Shaping a nanobody against a Solobacterium PRD domain

The target is a PRD domain-containing protein from Solobacterium, possibly just one domain of it: MIDKNSIIERLDILREANIISPTVRKKSELVVNRFLDISDDFDQEKMDVFCVHLAIALSRVEKGECESETDENIVAEIKKNGNYNEASKILNEIEDLFQMEIPEGEKILLLIHICNLLER

The starting binder is a 123-residue nanobody: QVQLVESGGGLVQAGGSLRLSCAASGSIRVILEPGWYRQAPGKERELVAAITARGRTKYADSVKGRFTISRDNAKNTVYLQMNSLKPEDTAVYYCNFEIAGTRGGGIYSDNYWGKGTPVTVSS

Predicted complex (target, then binder):
Amino acid sequence: MIDKNSIIERLDILREANIISPTVRKKSELVVNRFLDISDDFDQEKMDVFCVHLAIALSRVEKGECESETDENIVAEIKKNGNYNEASKILNEIEDLFQMEIPEGEKILLLIHICNLLER
Amino acid sequence: QVQLVESGGGLVQAGGSLRLSCAASGSIRVILEPGWYRQAPGKERELVAAITARGRTKYADSVKGRFTISRDNAKNTVYLQMNSLKPEDTAVYYCNFEIAGTRGGGIYSDNYWGKGTPVTVSS
């Protein structure tokens, strides 16, 4: 069972340090809640890591910032992951939920974390 | 880039005490969760203690009541006070920091590990 307090503390610390905006903090919690609705058997440490990376990625998207360093080998490797299709669908749901378009470089980074989270 | 410097290990007799410290330096925006792990010869690395950004503590059952983790946010330092040491506490102790920092103009998070500090408890 996931300890949601561990996640909330991380998001609050990032907001208090002005690393993420209040809007990003709220969006990040909504995404995490969506994952918890899917399953309670996710790994706690992977969820803790995911929520931080998600929040930072959403902050970059909100600011219109993206480091488009897409390594062809990394892209090829993530597409071979058995969870790639499920992770991609989840990412599309996030885009639809917030009516946003996530740049490809950010999508690849998020897919890596989502695929890792889905390895249970 | 972040570097961790551990200190305070050594040889001590059973029943004795040691205090470990681990200081982080470098491109640090915030420390989310520092902790201590240990690895005895032939065993897997195990969590000893962790303290969250908000001060909540976690301890391995084998050290509860004997070890105390604390942090000094101004110094980016975590401490492990080890009392009532037993021979089975003999291990290399590693600090671990979950840190949000800067890299290439952006903000990233990662886990950083110290090199380890040996602790030997003799009977």

All structures and binding effects here are computed predictions, not experimental findings. Residues are numbered sequentially along each chain, not by an antibody scheme.

The nanobody sits on a mostly helical surface. Its CDR1 loop lays Arg29, Val30 and Leu32 against a hydrophobic patch formed by target Ile13, Ile19 and Val52. CDR2 offers Arg54 and Arg56 to acidic target residues, while binder Glu33 and Glu98 pair with target Arg10. CDR3 reaches target Ile19, His53 and Arg60. This design is the first running best.

In CDR3, Ala100 grazes target Leu14 and Ile19, and Ser109 hydrogen-bonds to target His53. With glycine in place of Ala100 and threonine in place of Ser109, does the nanobody bind more tightly or more loosely?

Prediction: More loosely, and no reliable pose emerges. Threonine's extra methyl may crowd the target helix, or glycine may loosen the loop.

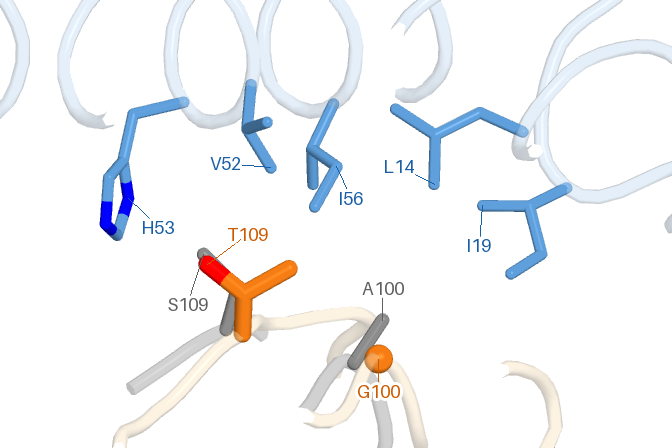
Threonine at 109 and glycine at 100 with target Leu14, Ile19, Val52, His53 and Ile56; in close-ups, old side chains are gray, new ones orange and target residues blue. Here and below, any dashes link polar atoms that lie close in one sampled model; a bond that most other predictions lack is treated as absent in the text.

Thr52 in CDR2 hydrogen-bonds to target Glu9, while Gly104 in CDR3 has no steady partner. What is the best estimate for alanine in place of Thr52 and methionine in place of Gly104?

Prediction: Binding is roughly preserved, and the starting design stays. Ala52 only brushes Glu9, and Met104 finds no lasting contact. Binder Arg54 gains a backbone hydrogen bond to Glu9, perhaps offsetting the lost one.

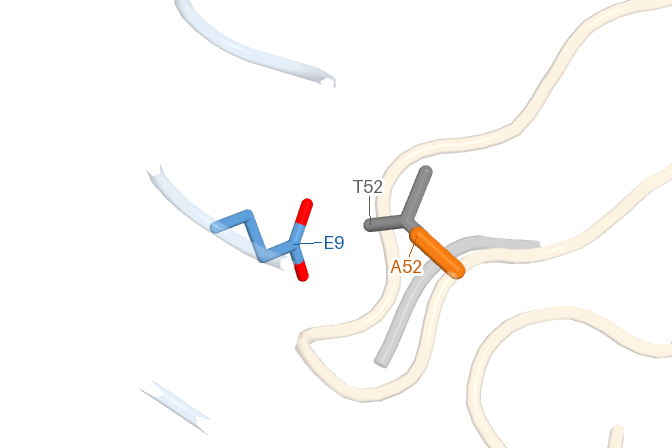
Alanine at 52 with target Glu9.

Binder Arg29 and Ile107 rest on target Ile19, Ile107 also makes a backbone hydrogen bond to Arg60, and Leu32 lies against Ile13 and Val52. Should I worry about tyrosine in place of Arg29, tryptophan in place of Leu32 and lysine in place of Ile107?

Prediction: Yes, binding worsens, and the placement becomes uncertain. The rings may be too bulky, and lysine brings charge to a hydrophobic spot near positive Arg60.

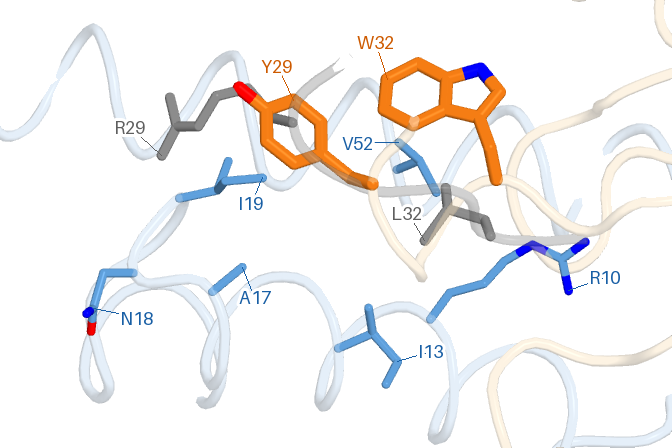
Tryptophan at 32 and tyrosine at 29, laid onto the earlier pose, with target Arg10, Ile13, Ala17, Asn18, Ile19 and Val52.

Binder Arg54 lies on target Glu9 and forms salt bridges with Asp12 and Glu16; Tyr108 skims Ile56, Arg60 and Glu67. Would phenylalanine in place of Arg54 and histidine in place of Tyr108 help or hurt?

Prediction: Hurt, leaving no dependable pose. Phenylalanine cannot form salt bridges, a plausible cost on this acidic helix, though histidine may contribute.

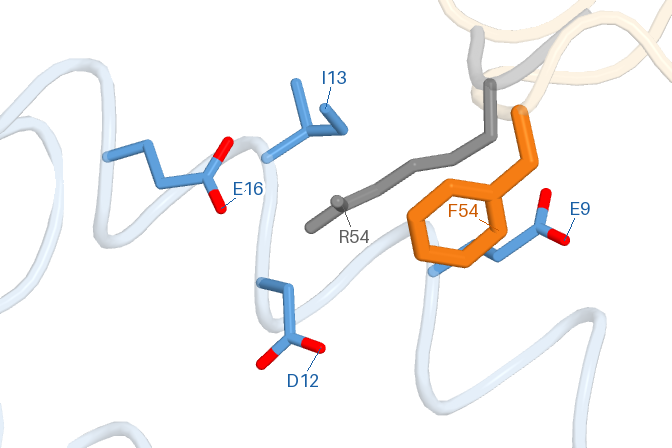
Phenylalanine at 54, laid onto the earlier pose, with target Glu9, Asp12, Ile13 and Glu16.

Binder Arg56 pairs with target Asp3 and Glu9, and Ile107 meets Ile19 and Arg60. Do leucine in place of Arg56 and threonine in place of Ile107 strengthen the hold?

Prediction: No, it weakens, and the complex cannot be placed with confidence. Leucine removes a complementary charge and threonine offers less hydrophobic surface; either could matter.

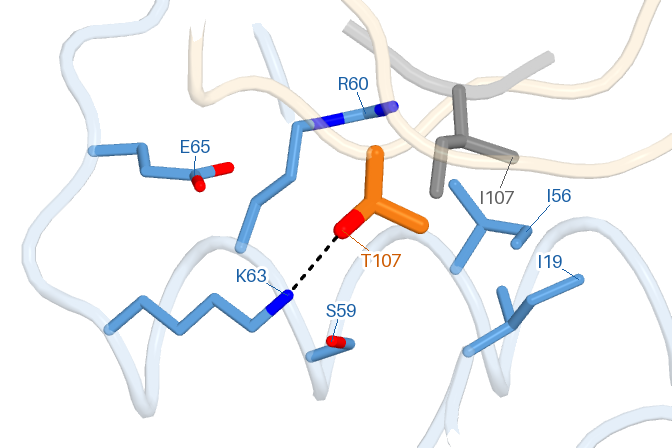
Threonine at 107 with target Ile19, Ile56, Ser59, Arg60, Lys63 and Glu65.

In CDR3, Gly106 has no steady contact, and Ser109 bonds to target His53. What follows from leucine in place of Gly106 and glycine in place of Ser109?

Prediction: Improvement. Leu106 settles against target Glu65, and Gly109 bonds to His53 through its backbone. Leucine probably adds buried surface while glycine lets the loop lie close. Both carry forward into the new running best.

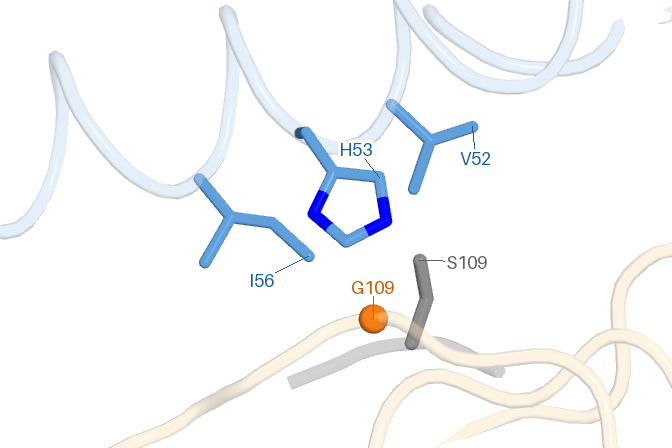
Glycine replacing serine at 109, with target Val52, His53 and Ile56.

Binder Arg29 now bonds to the backbone of target Ala17 and rests on Ile19, while Arg56 pairs with Glu9. Is binding tighter or looser with tryptophan in place of Arg29 and lysine in place of Arg56?

Prediction: Much looser, with no trustworthy pose. Lysine keeps the charge, so arginine's reach and hydrogen-bonding geometry may matter at one or both positions.

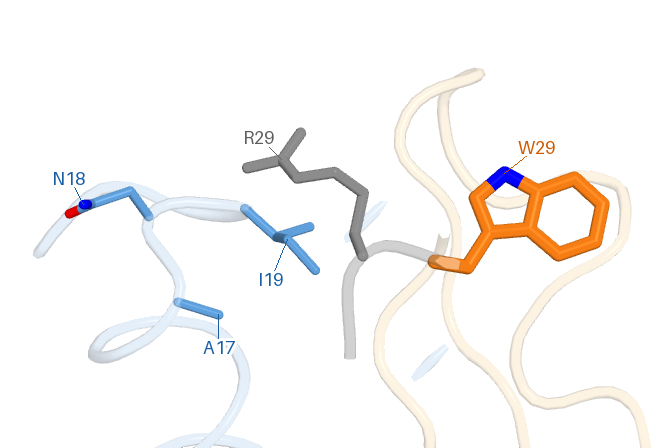
Tryptophan at 29 with target Ala17, Asn18 and Ile19.

Binder Ala53 sits on target Ile13, Gly109 bonds to His53, and Asp110 has no steady partner. Do glycine in place of Ala53, alanine in place of Gly109 and glycine in place of Asp110 strengthen, weaken or preserve binding?

Prediction: They strengthen it, by this estimate, and this design becomes the running best. Gly53 grazes target Glu9 and Ile13, Ala109 brushes Val52, His53 and Ile56, and Gly110 stays free. These light contacts do not explain the gain; added flexibility might ease the fit.

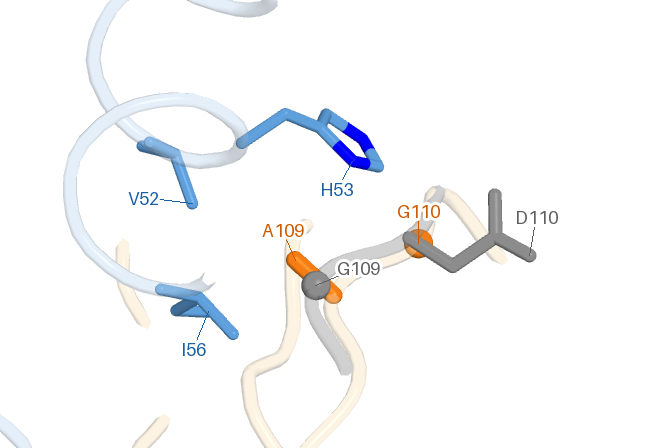
Alanine at 109 and glycine at 110 with target Val52, His53 and Ile56.

Pro34 in CDR1 makes no steady contact, and Ala109 lightly touches target Val52, His53 and Ile56. Is there reason to worry about serine in place of Pro34 and glycine in place of Ala109?

Prediction: No, binding should improve, and both changes join the running best. Neither finds a new partner, but binder Thr52 now packs against Glu9, Arg54 against Ile13 and Tyr108 against Arg60, although Arg56 loses Asp3. The loops may be seating better.

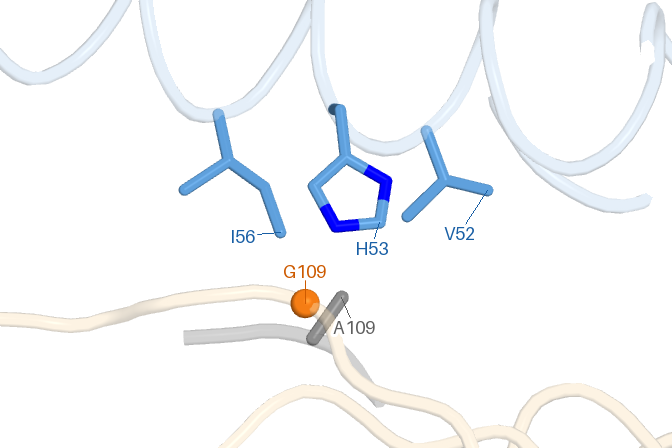
Glycine replacing alanine at 109, with target Val52, His53 and Ile56.

Binder Val30 covers target Ile13, Ala17 and Ile19, Arg54 pairs with Asp12 and Glu16, and Ile107 meets Ile19 and Arg60. Would leucine in place of Val30, tyrosine in place of Arg54 and glutamine in place of Ile107 help or hurt?

Prediction: Hurt, badly. Leu30 trades Ile19 for Leu14, and Gln107 loses steady contact. Tyr54 lies along the helix and hydrogen-bonds to Glu9 and Glu16, but this apparently cannot offset the lost salt bridges and packing on Ile19.

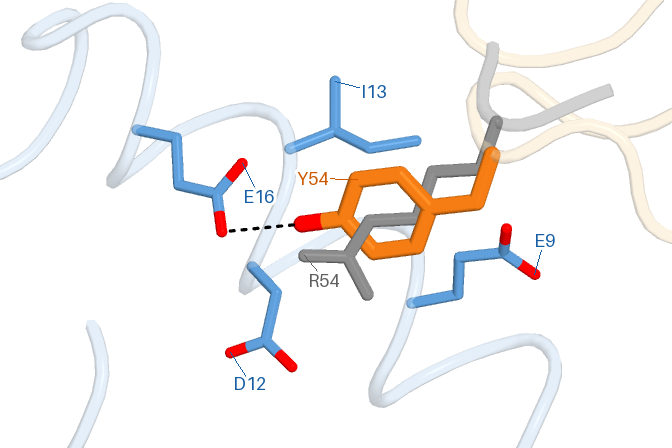
Tyrosine at 54 with target Glu9, Asp12, Ile13 and Glu16.

Binder Arg56 forms a salt bridge with target Glu9, and Gly109 skims Val52, His53 and Ile56. Do proline in place of Arg56 and asparagine in place of Gly109 strengthen the grip?

Prediction: No, it gets weaker. Pro56 hardly reaches Glu9, though Arg54 picks up that salt bridge. Asn109 presses against the residues glycine skimmed, which may mean crowding; proline could also distort CDR2.

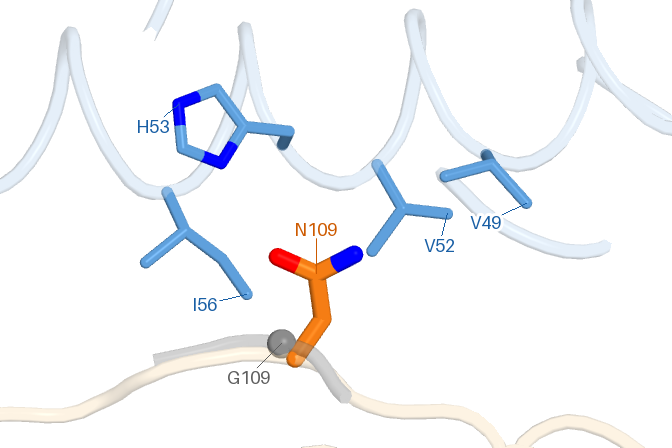
Asparagine at 109 with target Val49, Val52, His53 and Ile56.

Binder Arg54 lies on target Glu9 and Ile13 and pairs with Asp12 and Glu16; Gly109 grazes the His53 helix. What comes of glycine in place of Arg54 and leucine in place of Gly109?

Prediction: Decline, and a steep one. Gly54 has only a backbone bond to Glu9. Leu109 packs against Val52, His53 and Ile56, but binder Tyr108 comes off Arg60. Lost charge pairing and a displaced CDR3 are both plausible causes.

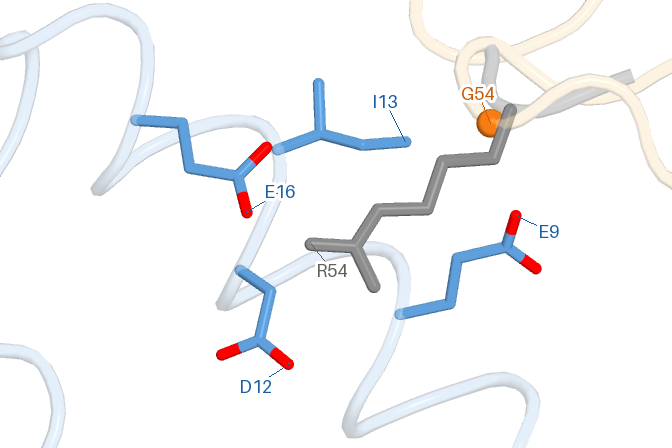
Glycine at 54 with target Glu9, Asp12, Ile13 and Glu16.

Binder Leu32 nestles against target Ile13, Leu14 and Val52, Gly53 brushes Ile13, and Tyr108 rests on Arg60 and bonds to Glu67. Is binding tighter or looser with tyrosine in place of Leu32, glutamine in place of Gly53 and arginine in place of Tyr108?

Prediction: Far looser. Tyr32 additionally reaches Arg10, Gln53 leans on Ile13, and Arg108 leaves Arg60 to pair with Glu67 and Glu69. Binder Arg54 and Glu98 lose packing, suggesting that the added bulk pushes neighbours aside.

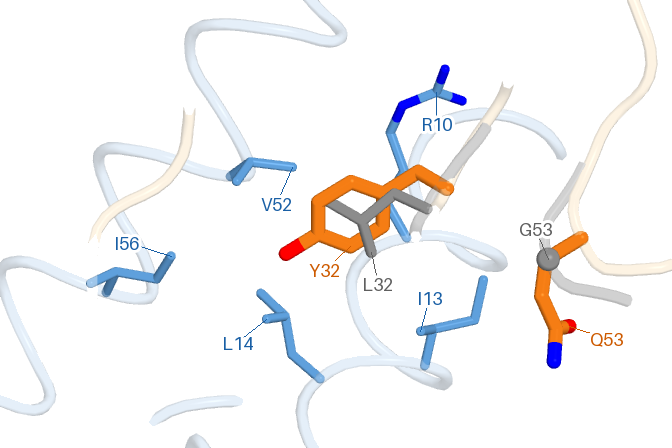
Tyrosine at 32 and glutamine at 53 with target Arg10, Ile13, Leu14, Val52 and Ile56.

Binder Gly53 grazes target Ile13, and Leu106 lies against Arg60 and Glu65. What is the best estimate for arginine in place of Gly53 and asparagine in place of Leu106?

Prediction: Binding weakens. Arg53 rests on Ile13, seemingly displacing Arg54 from it. Asn106 holds no steady contact, perhaps being too polar to replace leucine's packing.

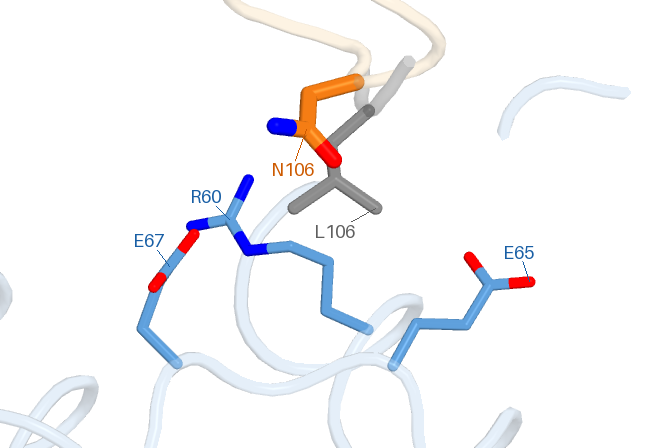
Asparagine at 106 with target Arg60, Glu65 and Glu67.

Binder Thr52 packs against and bonds to target Glu9, while Gly53 skims Ile13. Should I worry about tyrosine in place of Thr52 and methionine in place of Gly53?

Prediction: Yes, binding worsens sharply. Tyr52 loses the hydrogen bond and merely brushes Ser6, Glu9 and Arg10, while Met53 lies on Ile13. Alanine was tolerated at 52 in an earlier design, so bulk seems a likelier culprit than the missing bond.

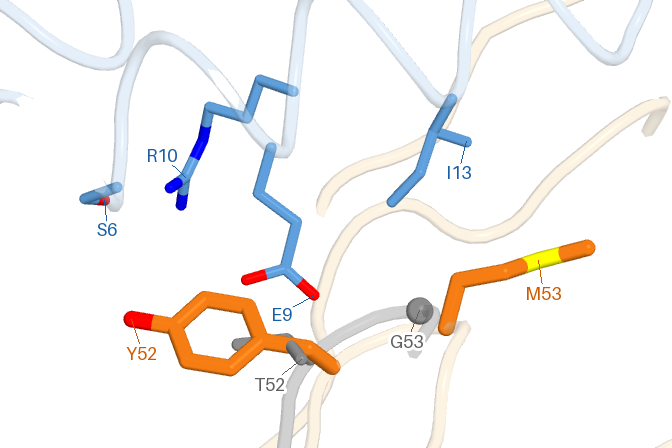
Tyrosine at 52 and methionine at 53 with target Ser6, Glu9, Arg10 and Ile13.

Binder Leu106 and Tyr108 both lean on target Arg60, with Leu106 also meeting Glu65 and Tyr108 bonding to Glu67. Would arginine in place of Leu106 and proline in place of Tyr108 help or hurt?

Prediction: Hurt, considerably. Neither keeps a steady contact, and CDR1 loses some of its hold on Ala17 and Ile13. Arginine may be repelled by Arg60, and proline may bend CDR3 away.

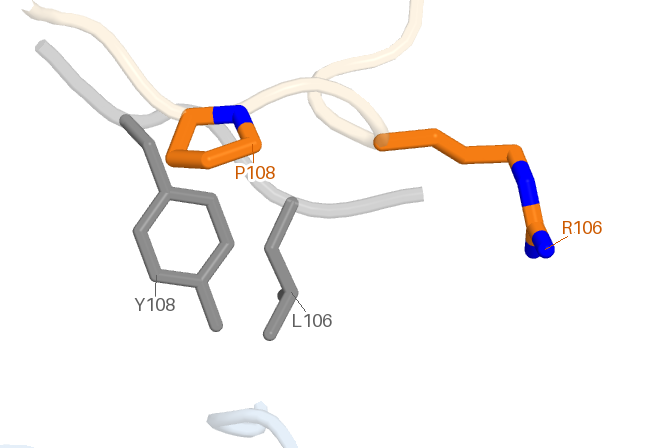
Proline at 108 and arginine at 106, with the old binder laid onto the new pose and no target residue close enough to draw.

The best design overall carries Ser34, Gly53, Leu106, Gly109 and Gly110. It is predicted to bind far better than the start, with a confidently modelled interface: QVQLVESGGGLVQAGGSLRLSCAASGSIRVILESGWYRQAPGKERELVAAITGRGRTKYADSVKGRFTISRDNAKNTVYLQMNSLKPEDTAVYYCNFEIAGTRGGLIYGGNYWGKGTPVTVSS

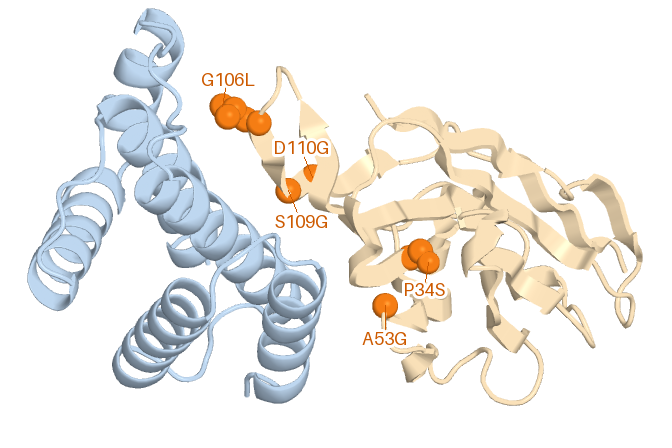
The final complex, with the target pale blue, the binder pale orange and side chains that differ from the start as orange spheres.

What does this target want from a binder? The predictions favor complementary charges along the helix bearing target Glu9: binder Arg54 facing Asp12 and Glu16, Arg56 facing Glu9, and Glu33 and Glu98 facing Arg10. They favor modest aliphatic side chains, binder Val30, Leu32 and Ile107, over the patch around target Ile13 and Ile19, with Arg29 bonding to Ala17 at its edge. In CDR3, Leu106 and Tyr108 suit the surface of target Arg60, Glu65 and Glu67.

Where the loops run close to the helices, at binder positions 52, 53 and 109, the predictions favor small residues. They disfavor bulk there, aromatic rings at 29 and 32, polar replacements at 106 and 107, and giving up the CDR2 arginines, even when new contacts appear. Because every design combines changes, these preferences are inferences from recurring patterns rather than isolated effects.